# Nanobody recognition of citrate lyase acyl carrier protein

The target was a bacterial citrate lyase acyl carrier protein.

Target sequence: MELKVAAVAGTTDKNDIFISIEPSSQGIEISLKSKVMEQFGDNIRETIENTLKDMGISSAKIEAEDNGAVEVVIMSRVQTAVMRSAQSTKYIWK

Starting nanobody (numbered sequentially, not by an antibody scheme): QVQLVESGGGLVQAEGSLRLSCLVSGDGVELIIAGWYRQAPGKQREFVARIYHSGSTDYADSVRGRFTISKDNSKKTLYLQMGSLQPEDTAVYYCRLASYGLYWGQGTQVTVSS

Predicted structure:
């Protein structure tokens, strides 16, 4: 899957994560801030990174702000952002 | 439609200061993740500073301690206070906003002379 345009998903609300994604040629770069950064920052970063790789994305710039999202929410927001960025109609949730 | 308009650029001598502003307009737009990037002639656009919805900030190592990013949510304005400017800081500075989409400004020229 190839990213084509910049896209966003999620919110800054409690228990959510805001994700922005854009195409890149320089690998996966993640900028992350989280309410639970000290305890779970590495886990959140890994979840974002693994979700990208599972979708076939090897290069992207990600900005993420987490407000206590559980893993399944993080995965869902990343998947949505990727599908919007790739302009894939088969997997895009509105 | 969302628009980002930078201002405050110009010519300044080394060790001088400038304050850049980025006015964001558009219905329903919110400053979620906002930042400044710059592009010097012949170079790739590079990250300068970022401010999150929470107010937390990130800086490129080359500007840490000299530049300060801030925002005014009520005025929908992003700021970059640039101090101790050096010729290496010469670039077109762009503001960037992640909100309900990703948006870029048109850029403002900053030129630092020795």
């Amino acid at each position: 899957m190839e990213l084509k345009v910049a896209a966003v998903a999620g919110t800054t609300d409690k228990n959510d994560i805001f994700i922005s994604i854009e195409p890149s040629s320089q690998g996966i770069e993640i900028s992350l801030k989280s309410k639970v950064m000290e305890q779970f920052g590495d886990n959140i970063r890994e979840t974002i990174e693994n979700t990208l790789k599972d979708m076939g994305i090897s290069s992207a710039k990600i900005e993420a702000e987490d407000n206590g999202a559980v893993e399944v929410v993080i995965m869902s927001r990343v998947q949505t952002a990727v599908m919007r960025s790739a302009q894939s109609t088969k997997y895009i949730w509105k | 439609q969302v628009q980002l308009v930078e201002s405050g650029g110009g010519l300044v001598q080394a060790e001088g200061s400038l304050r850049l502003s980025c006015l964001v307009s558009g219905d329903g737009v919110e400053l979620i993740i906002a930042g400044w990037y710059r592009q010097a002639p012949g170079k790739q656009r590079e990250f300068v500073a970022r401010i999150y919805h929470s107010g937390s900030t990130d800086y490129a190592d080359s500007v840490r301690g000299r530049f300060t990013i801030s925002k005014d949510n009520s005025k929908k304005t992003l700021y970059l206070q640039m101090g101790s400017l050096q010729p290496e800081d010469t670039a077109v500075y762009y503001c960037r906003l992640a909100s309900y989409g990703l948006y870029w400004g048109q850029g403002t020229q900053v030129t630092v002379s020795s």

All structures and binding outcomes here were computed, and none was tested by experiment.

## Trial 1: I33Y/R96H

The double substitution I33Y/R96H was predicted to bind far worse than the starting design. In that design, I33 in CDR1 lay against target F18 and E63, while R96 in CDR3 formed salt bridges with target E22 and E63. The variant could not be placed reliably on the target. Histidine is shorter than arginine and mostly neutral, and tyrosine needs more room than isoleucine, so either change could have been responsible.

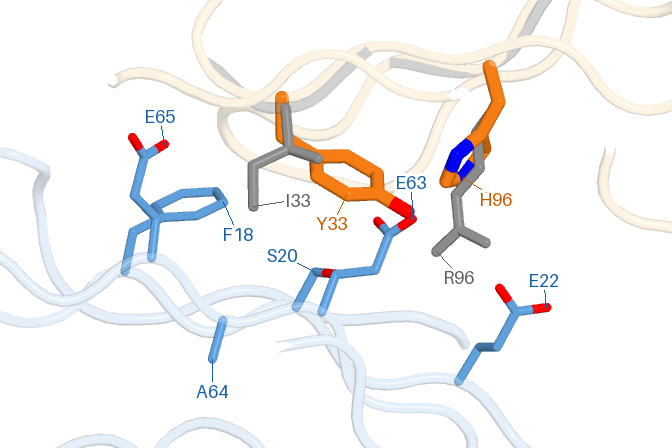
I33Y/R96H overlaid on the earlier pose near target F18, E22 and E63, with old side chains gray, new ones orange and target residues blue. The close-ups each come from a single predicted structure, whose polar contacts are dashed; a bond that most other predictions lack is treated as absent in the text.

## Trial 2: I32L

I32L, in CDR1, left predicted binding about the same. The isoleucine had rested on target F18. Leucine kept that contact and also reached target T12, to which binder H53 gained a hydrogen bond. Either aliphatic side chain apparently suited the phenyl ring, but the added contacts brought no clear advantage, and the starting design remained the incumbent.

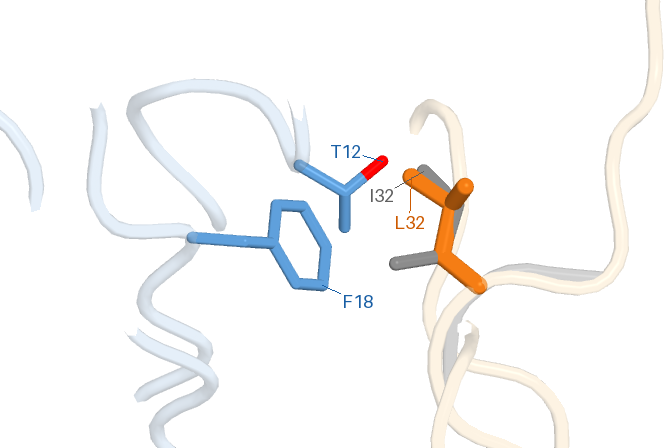
I32L beside target T12 and F18.

## Trial 3: Y52M/G101W

Y52M/G101W produced a large predicted loss. Y52 in CDR2 had lain against target K33 and E65, whereas G101 in CDR3 only grazed target V8. No dependable complex emerged for the variant. Methionine removed a flat packing surface, and tryptophan put bulk where glycine may have given the loop needed flexibility, but the two effects could not be separated.

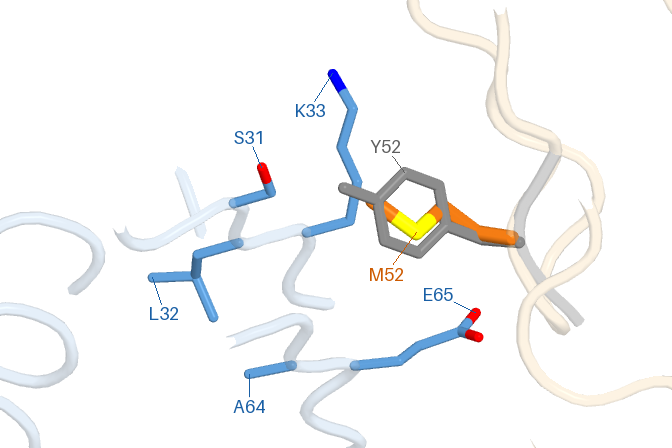
Y52M overlaid on the earlier pose, near target K33 and E65.

## Trial 4: D58K

D58K was computed to be strongly unfavorable. The CDR2 aspartate had formed a salt bridge with target K33, and with lysine in its place the model found no convincing binding arrangement. Repulsion between the lysines was a plausible cause, although losing the aspartate might have been enough.

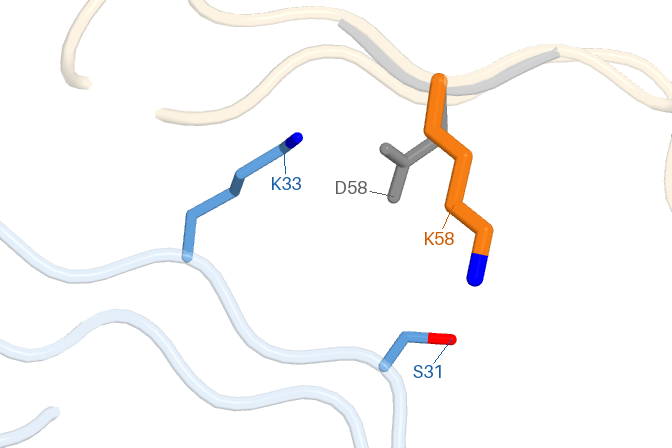
D58K superimposed on the earlier pose, with target S31 and K33.

## Trial 5: D58T

With D58T, the nanobody was far less likely to bind, by the model. Threonine could not replace the salt bridge to target K33, and the variant's position on the target was uncertain. Since a neutral residue failed as well as a positive one, repulsion alone could not explain both results. The aspartate itself seemed to matter in this design.

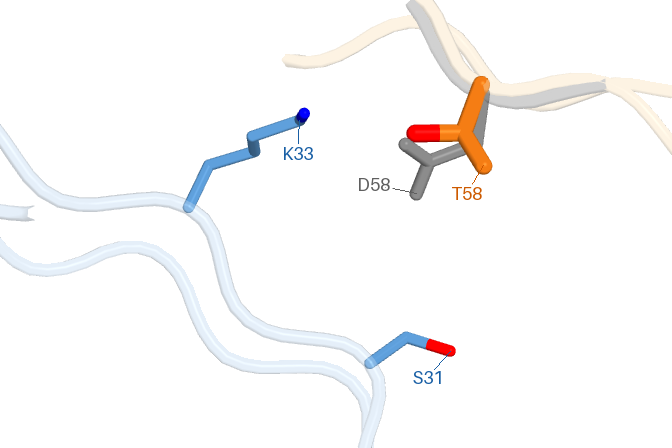
D58T set onto the earlier pose, beside target S31 and K33.

## Trial 6: Y52F/H53T

The CDR2 pair Y52F/H53T was predicted to bind more weakly. Phenylalanine preserved the tyrosine's packing against target K33 and E65. Threonine kept the backbone hydrogen bond from position 53 to target E65 and added another bond to that residue, but gave up the histidine's contact with target T12.

Nearby, binder I32 gained contact with T12, and binder S54 lost a hydrogen bond to E65. The rearranged polar network may have been a poorer fit, though neither substitution could be singled out.

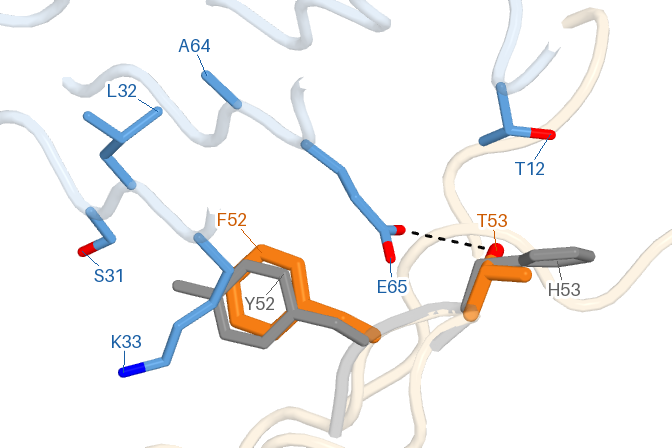
Y52F/H53T with target T12, K33 and E65.

## Trial 7: R50G/A98D

A large predicted loss followed R50G/A98D. R50 in CDR2 had hydrogen-bonded to target S31 and lain along target E63, forming a salt bridge with it. A98 in CDR3 had touched target F18. The variant had no well-defined binding mode. Glycine removed the arginine's interactions, while aspartate put a negative charge next to a nonpolar ring, and either could have been costly.

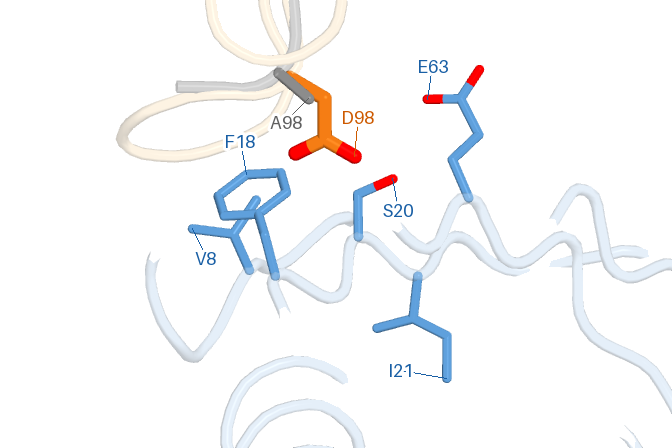
A98D overlaid on the earlier pose, near target F18, S20 and E63.

## Trial 8: E30R/Y100R

E30R/Y100R was predicted to bind better and became the incumbent. Both positions were peripheral. E30 in CDR1 had made no consistent contact, and R30 only brushed target T12. In CDR3, R100 skimmed target V8 much as the tyrosine had. Binder L102 meanwhile exchanged its contacts with target A7 and V8 for contact with target E22.

These small shifts did not explain the gain. The added positive charge may have complemented a target face bearing E22, E63 and E65, but neither arginine was tested alone.

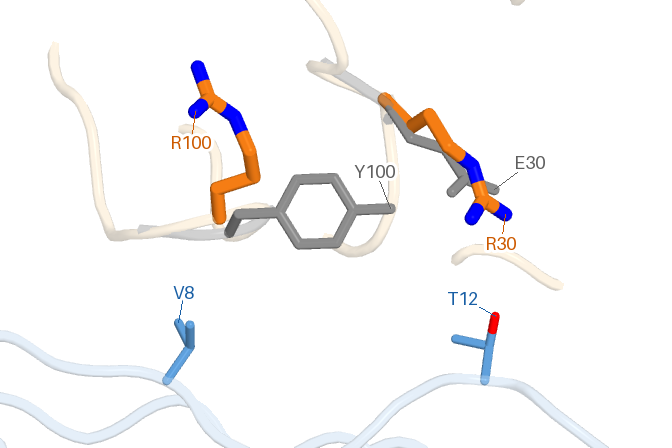
E30R/Y100R with target V8 and T12.

## Trial 9: Y52W

Y52W brought a predicted gain and was carried forward. Where tyrosine had covered target K33 and E65, tryptophan also reached target S31, L32 and A64. The larger indole probably helped by spanning the two strands, whose backbones and long side chains offered a surface for a flat ring.

Some contacts disappeared: the hydrogen bond from binder R50 to target S31, the packing of binder L102 against target E22, and the salt bridge from binder D58 to target K33. That bridge was therefore dispensable with tryptophan present, despite the earlier sensitivity of position 58.

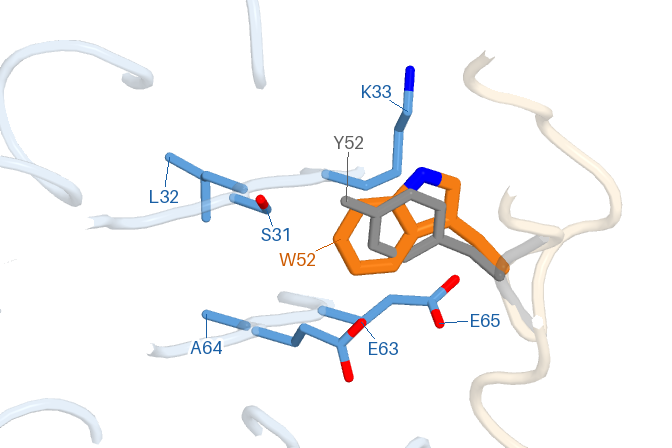
Y52W beside target S31, L32, K33, A64 and E65.

## Trial 10: R50K/W52R

R50K/W52R was predicted to bind far worse than the new incumbent. R50 had paired with target E63, and W52 had covered the strands around target K33 and E65. The model could not settle on a complex for the variant. Lysine retained the charge at 50 but lacked arginine's reach and forked hydrogen-bonding group, while arginine at 52 lacked the indole's broad face. Both differences may have contributed.

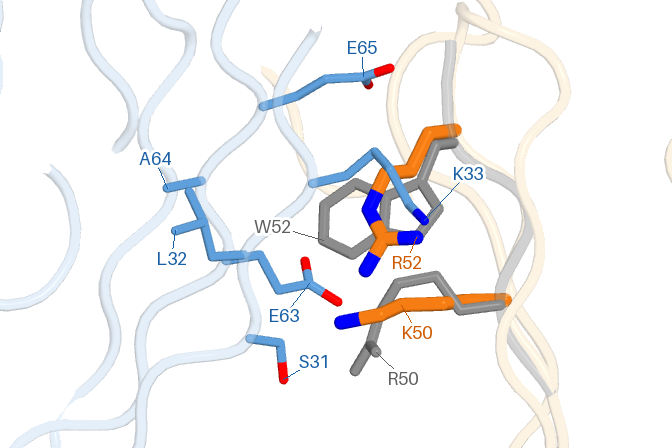
R50K/W52R superimposed on the earlier pose, near target K33, E63 and E65.

## Trial 11: S99I

S99I, in CDR3, was computed to be highly unfavorable. Serine and isoleucine both made only glancing contact with target V8 and F18, so the contacts did not account for the loss. A bulkier, β-branched residue might have disturbed the preferred shape of the loop.

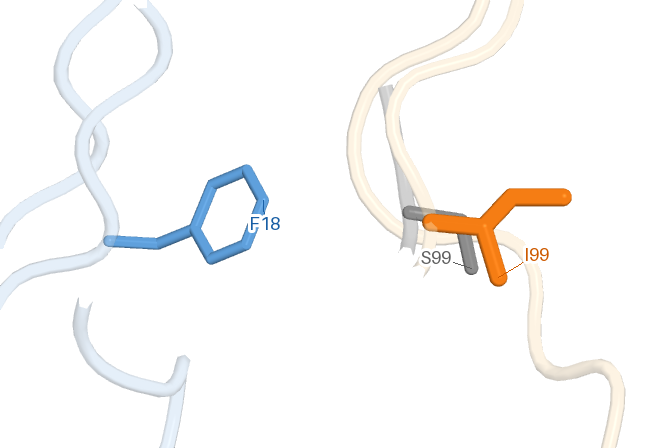
S99I near target F18.

## Trial 12: S56N

S56N made no appreciable difference to predicted binding and was not retained. Both serine and asparagine at this CDR2 position rested against target K33. The site appeared to accept either small polar residue, with the amide finding no additional partner.

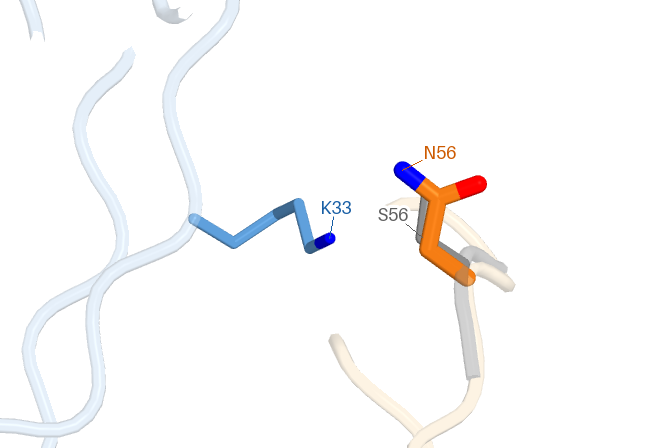
S56N beside target K33.

## Trial 13: R50Y

By the model, R50Y made the nanobody much less likely to bind. Tyrosine still lay against target E63, but offered a neutral hydrogen bond in place of the salt bridge. Binder W52 also lost contact with target A64, and binder S54 lost a hydrogen bond to target E65.

This single substitution showed the value of R50 more directly than the earlier pairs had. Arginine probably supplied both a complementary charge and a shape that let the rest of CDR2 sit well.

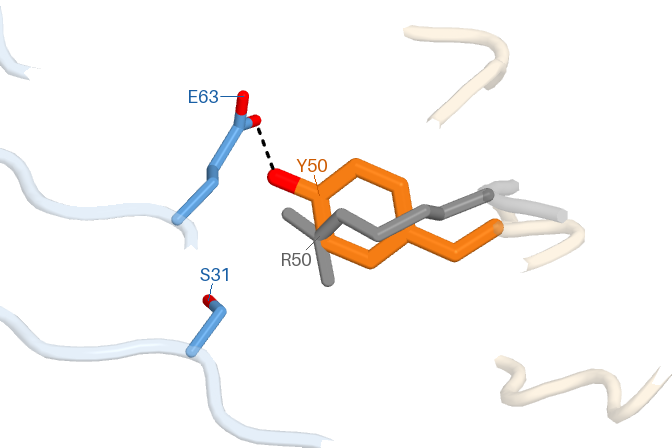
R50Y with target S31 and E63.

## Trial 14: L102V

The L102V variant was predicted to bind more tightly and replaced the incumbent. Leucine at this CDR3 position had touched target A6 and S20, whereas valine touched only A6. The contacts alone gave no reason for the improvement. The more compact valine may have fitted with less strain, or its β-branching may have steadied the local backbone.

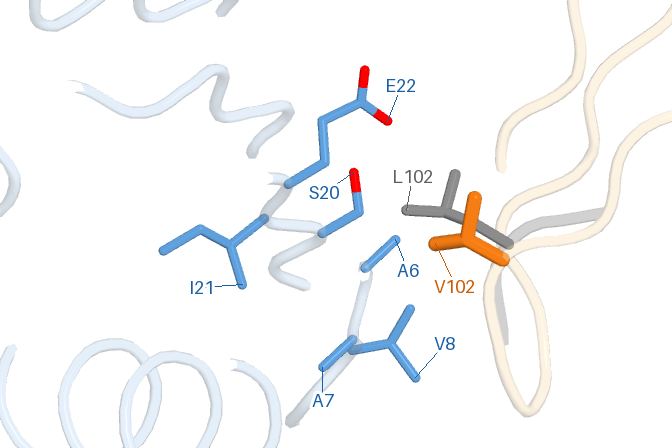
L102V near target A6, V8 and S20.

## Trial 15: A98Y/S99R

A98Y/S99R gave a large predicted loss. A98 had sat against target F18, with S99 at the fringe of target V8 and F18, and the variant yielded no trustworthy placement. Enlarging both residues may have crowded CDR3 against the target. That reading agreed with the losses for S99I and the pair containing A98D, although position 98 was never changed alone.

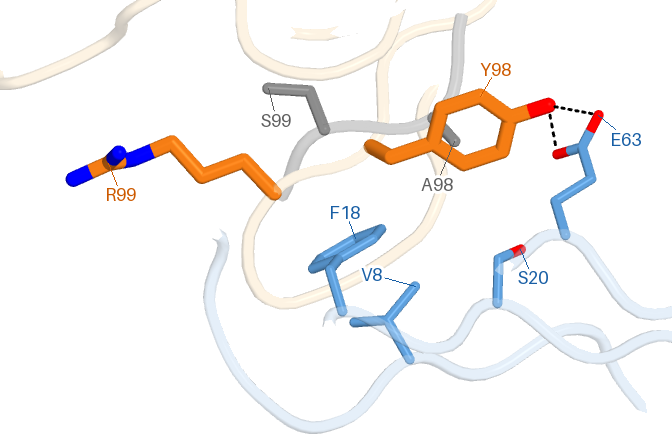
A98Y/S99R with target V8, F18, S20 and E63.

## Trial 16: W52R/H53M

W52R/H53M was predicted to bind much more weakly. Like tryptophan, arginine lay against target K33 and E65. It also formed a salt bridge with E65 and hydrogen bonds to the target's S31 side chain and S31 and A64 backbone. Methionine kept the histidine's contact with target T12 but lost the backbone hydrogen bond to E65.

Binder S54 lost its hydrogen bonds to E65 too, while binder I32 gained contact with T12 and binder R50 regained its bond to S31. The new interactions apparently could not make up for the missing indole and the disrupted bonding along CDR2.

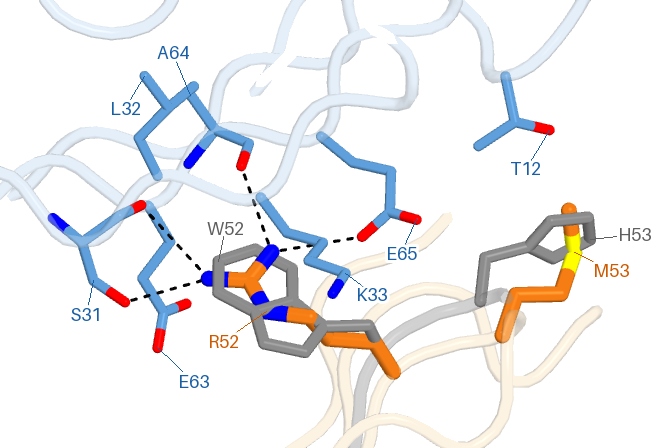
W52R/H53M with target T12, S31, K33, A64 and E65.

## Trial 17: W52H/R96L

The computed effect of W52H/R96L was strongly unfavorable. W52 had spanned the target strands carrying K33 and E65, and R96 had bridged target E22 and E63. No reliable complex was obtained after the change. Histidine offered a much smaller ring, and leucine could not pair with a carboxylate. Both variants lacking R96 fared very poorly, but each carried a second substitution that could have been responsible.

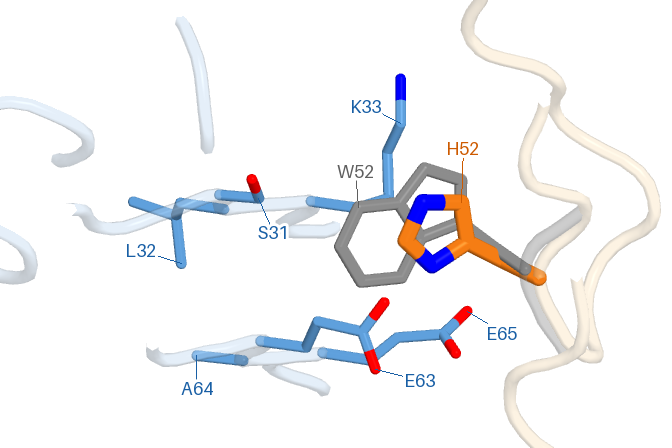
W52H overlaid on the earlier pose, near target S31, K33 and E65.

## Trial 18: V102A

V102A was predicted to bind worse. Alanine retained the valine's contact with target A6, so no lost partner explained the result. Its methyl group probably buried less surface or gave the backbone less support. Together with L102V, this suggested a preference for an intermediate, branched side chain at position 102.

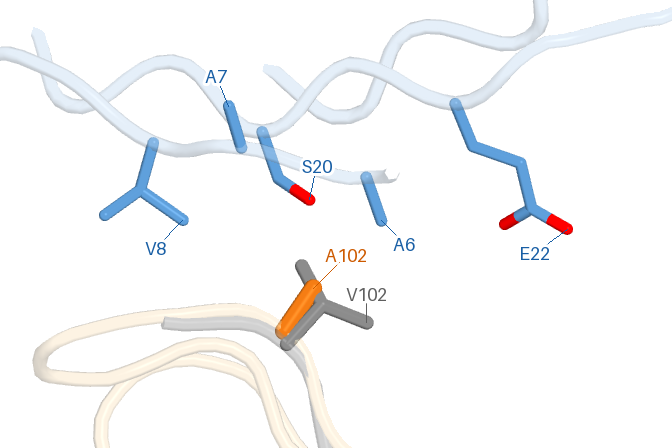
V102A near target A6, V8 and S20.

## Trial 19: I33H

I33H resulted in a predicted loss, and the incumbent stood. Isoleucine had contacted target F18 and E63. Histidine kept F18 but exchanged E63 for target E65, to which it formed a hydrogen bond, and binder A98 lost its contact with F18. The polar ring may have loosened the nonpolar cluster around F18 by more than the new bond repaid.

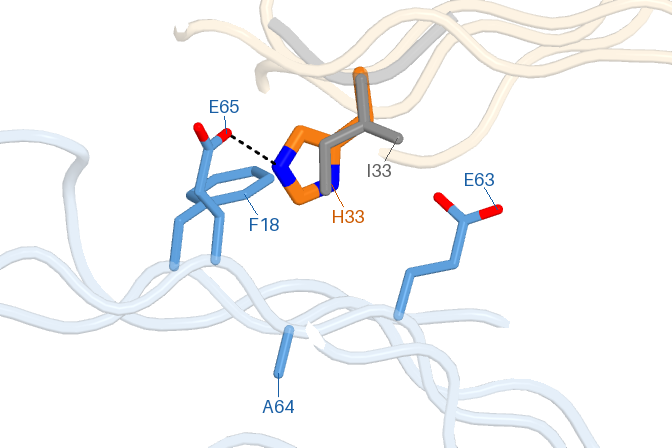
I33H with target F18, E63 and E65.

## The final design: E30R/Y52W/Y100R/L102V

The best design combined the substitutions from trials 8, 9 and 14. It was predicted to bind far better than the starting nanobody, and its interface was modelled with confidence.

Final sequence: QVQLVESGGGLVQAEGSLRLSCLVSGDGVRLIIAGWYRQAPGKQREFVARIWHSGSTDYADSVRGRFTISKDNSKKTLYLQMGSLQPEDTAVYYCRLASRGVYWGQGTQVTVSS

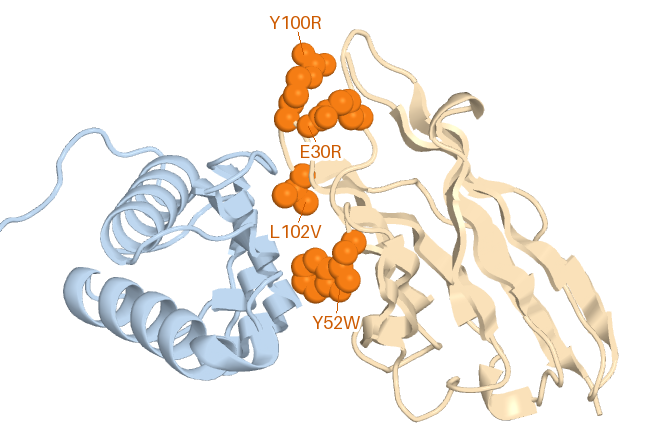
The whole final complex, with the target pale blue, the binder pale orange and the E30R/Y52W/Y100R/L102V side chains as orange spheres.

## What the target wanted from a binder

The predictions favored arginines facing the target's acidic strand residues, with binder R50 paired to target E63 and binder R96 to target E22 and E63. The evidence was most direct for R50. Arginines at peripheral binder positions 30 and 100 were favorable as a pair, possibly through longer-range attraction.

In CDR2, the model preferred a broad aromatic residue at 52, where tryptophan covered target S31 to K33, A64 and E65. Binder H53 and S54 hydrogen-bonded to E65, and position 56 accepted serine or asparagine. D58 was safest left in place, since both replacements were highly unfavorable before W52 was introduced and none was tried afterward.

The nonpolar contacts favored modest side chains. Around target F18 these were isoleucine or leucine at binder position 32, isoleucine at 33 and alanine at 98. Against target A6, valine at binder position 102 was preferred to both leucine and alanine.

The predictions argued against removing the central arginines, enlarging binder residues 98 and 99, placing a polar ring at 33, or disturbing the CDR2 hydrogen bonds to target E65. New hydrogen bonds did not rescue the variants that gave up established packing or charge pairing.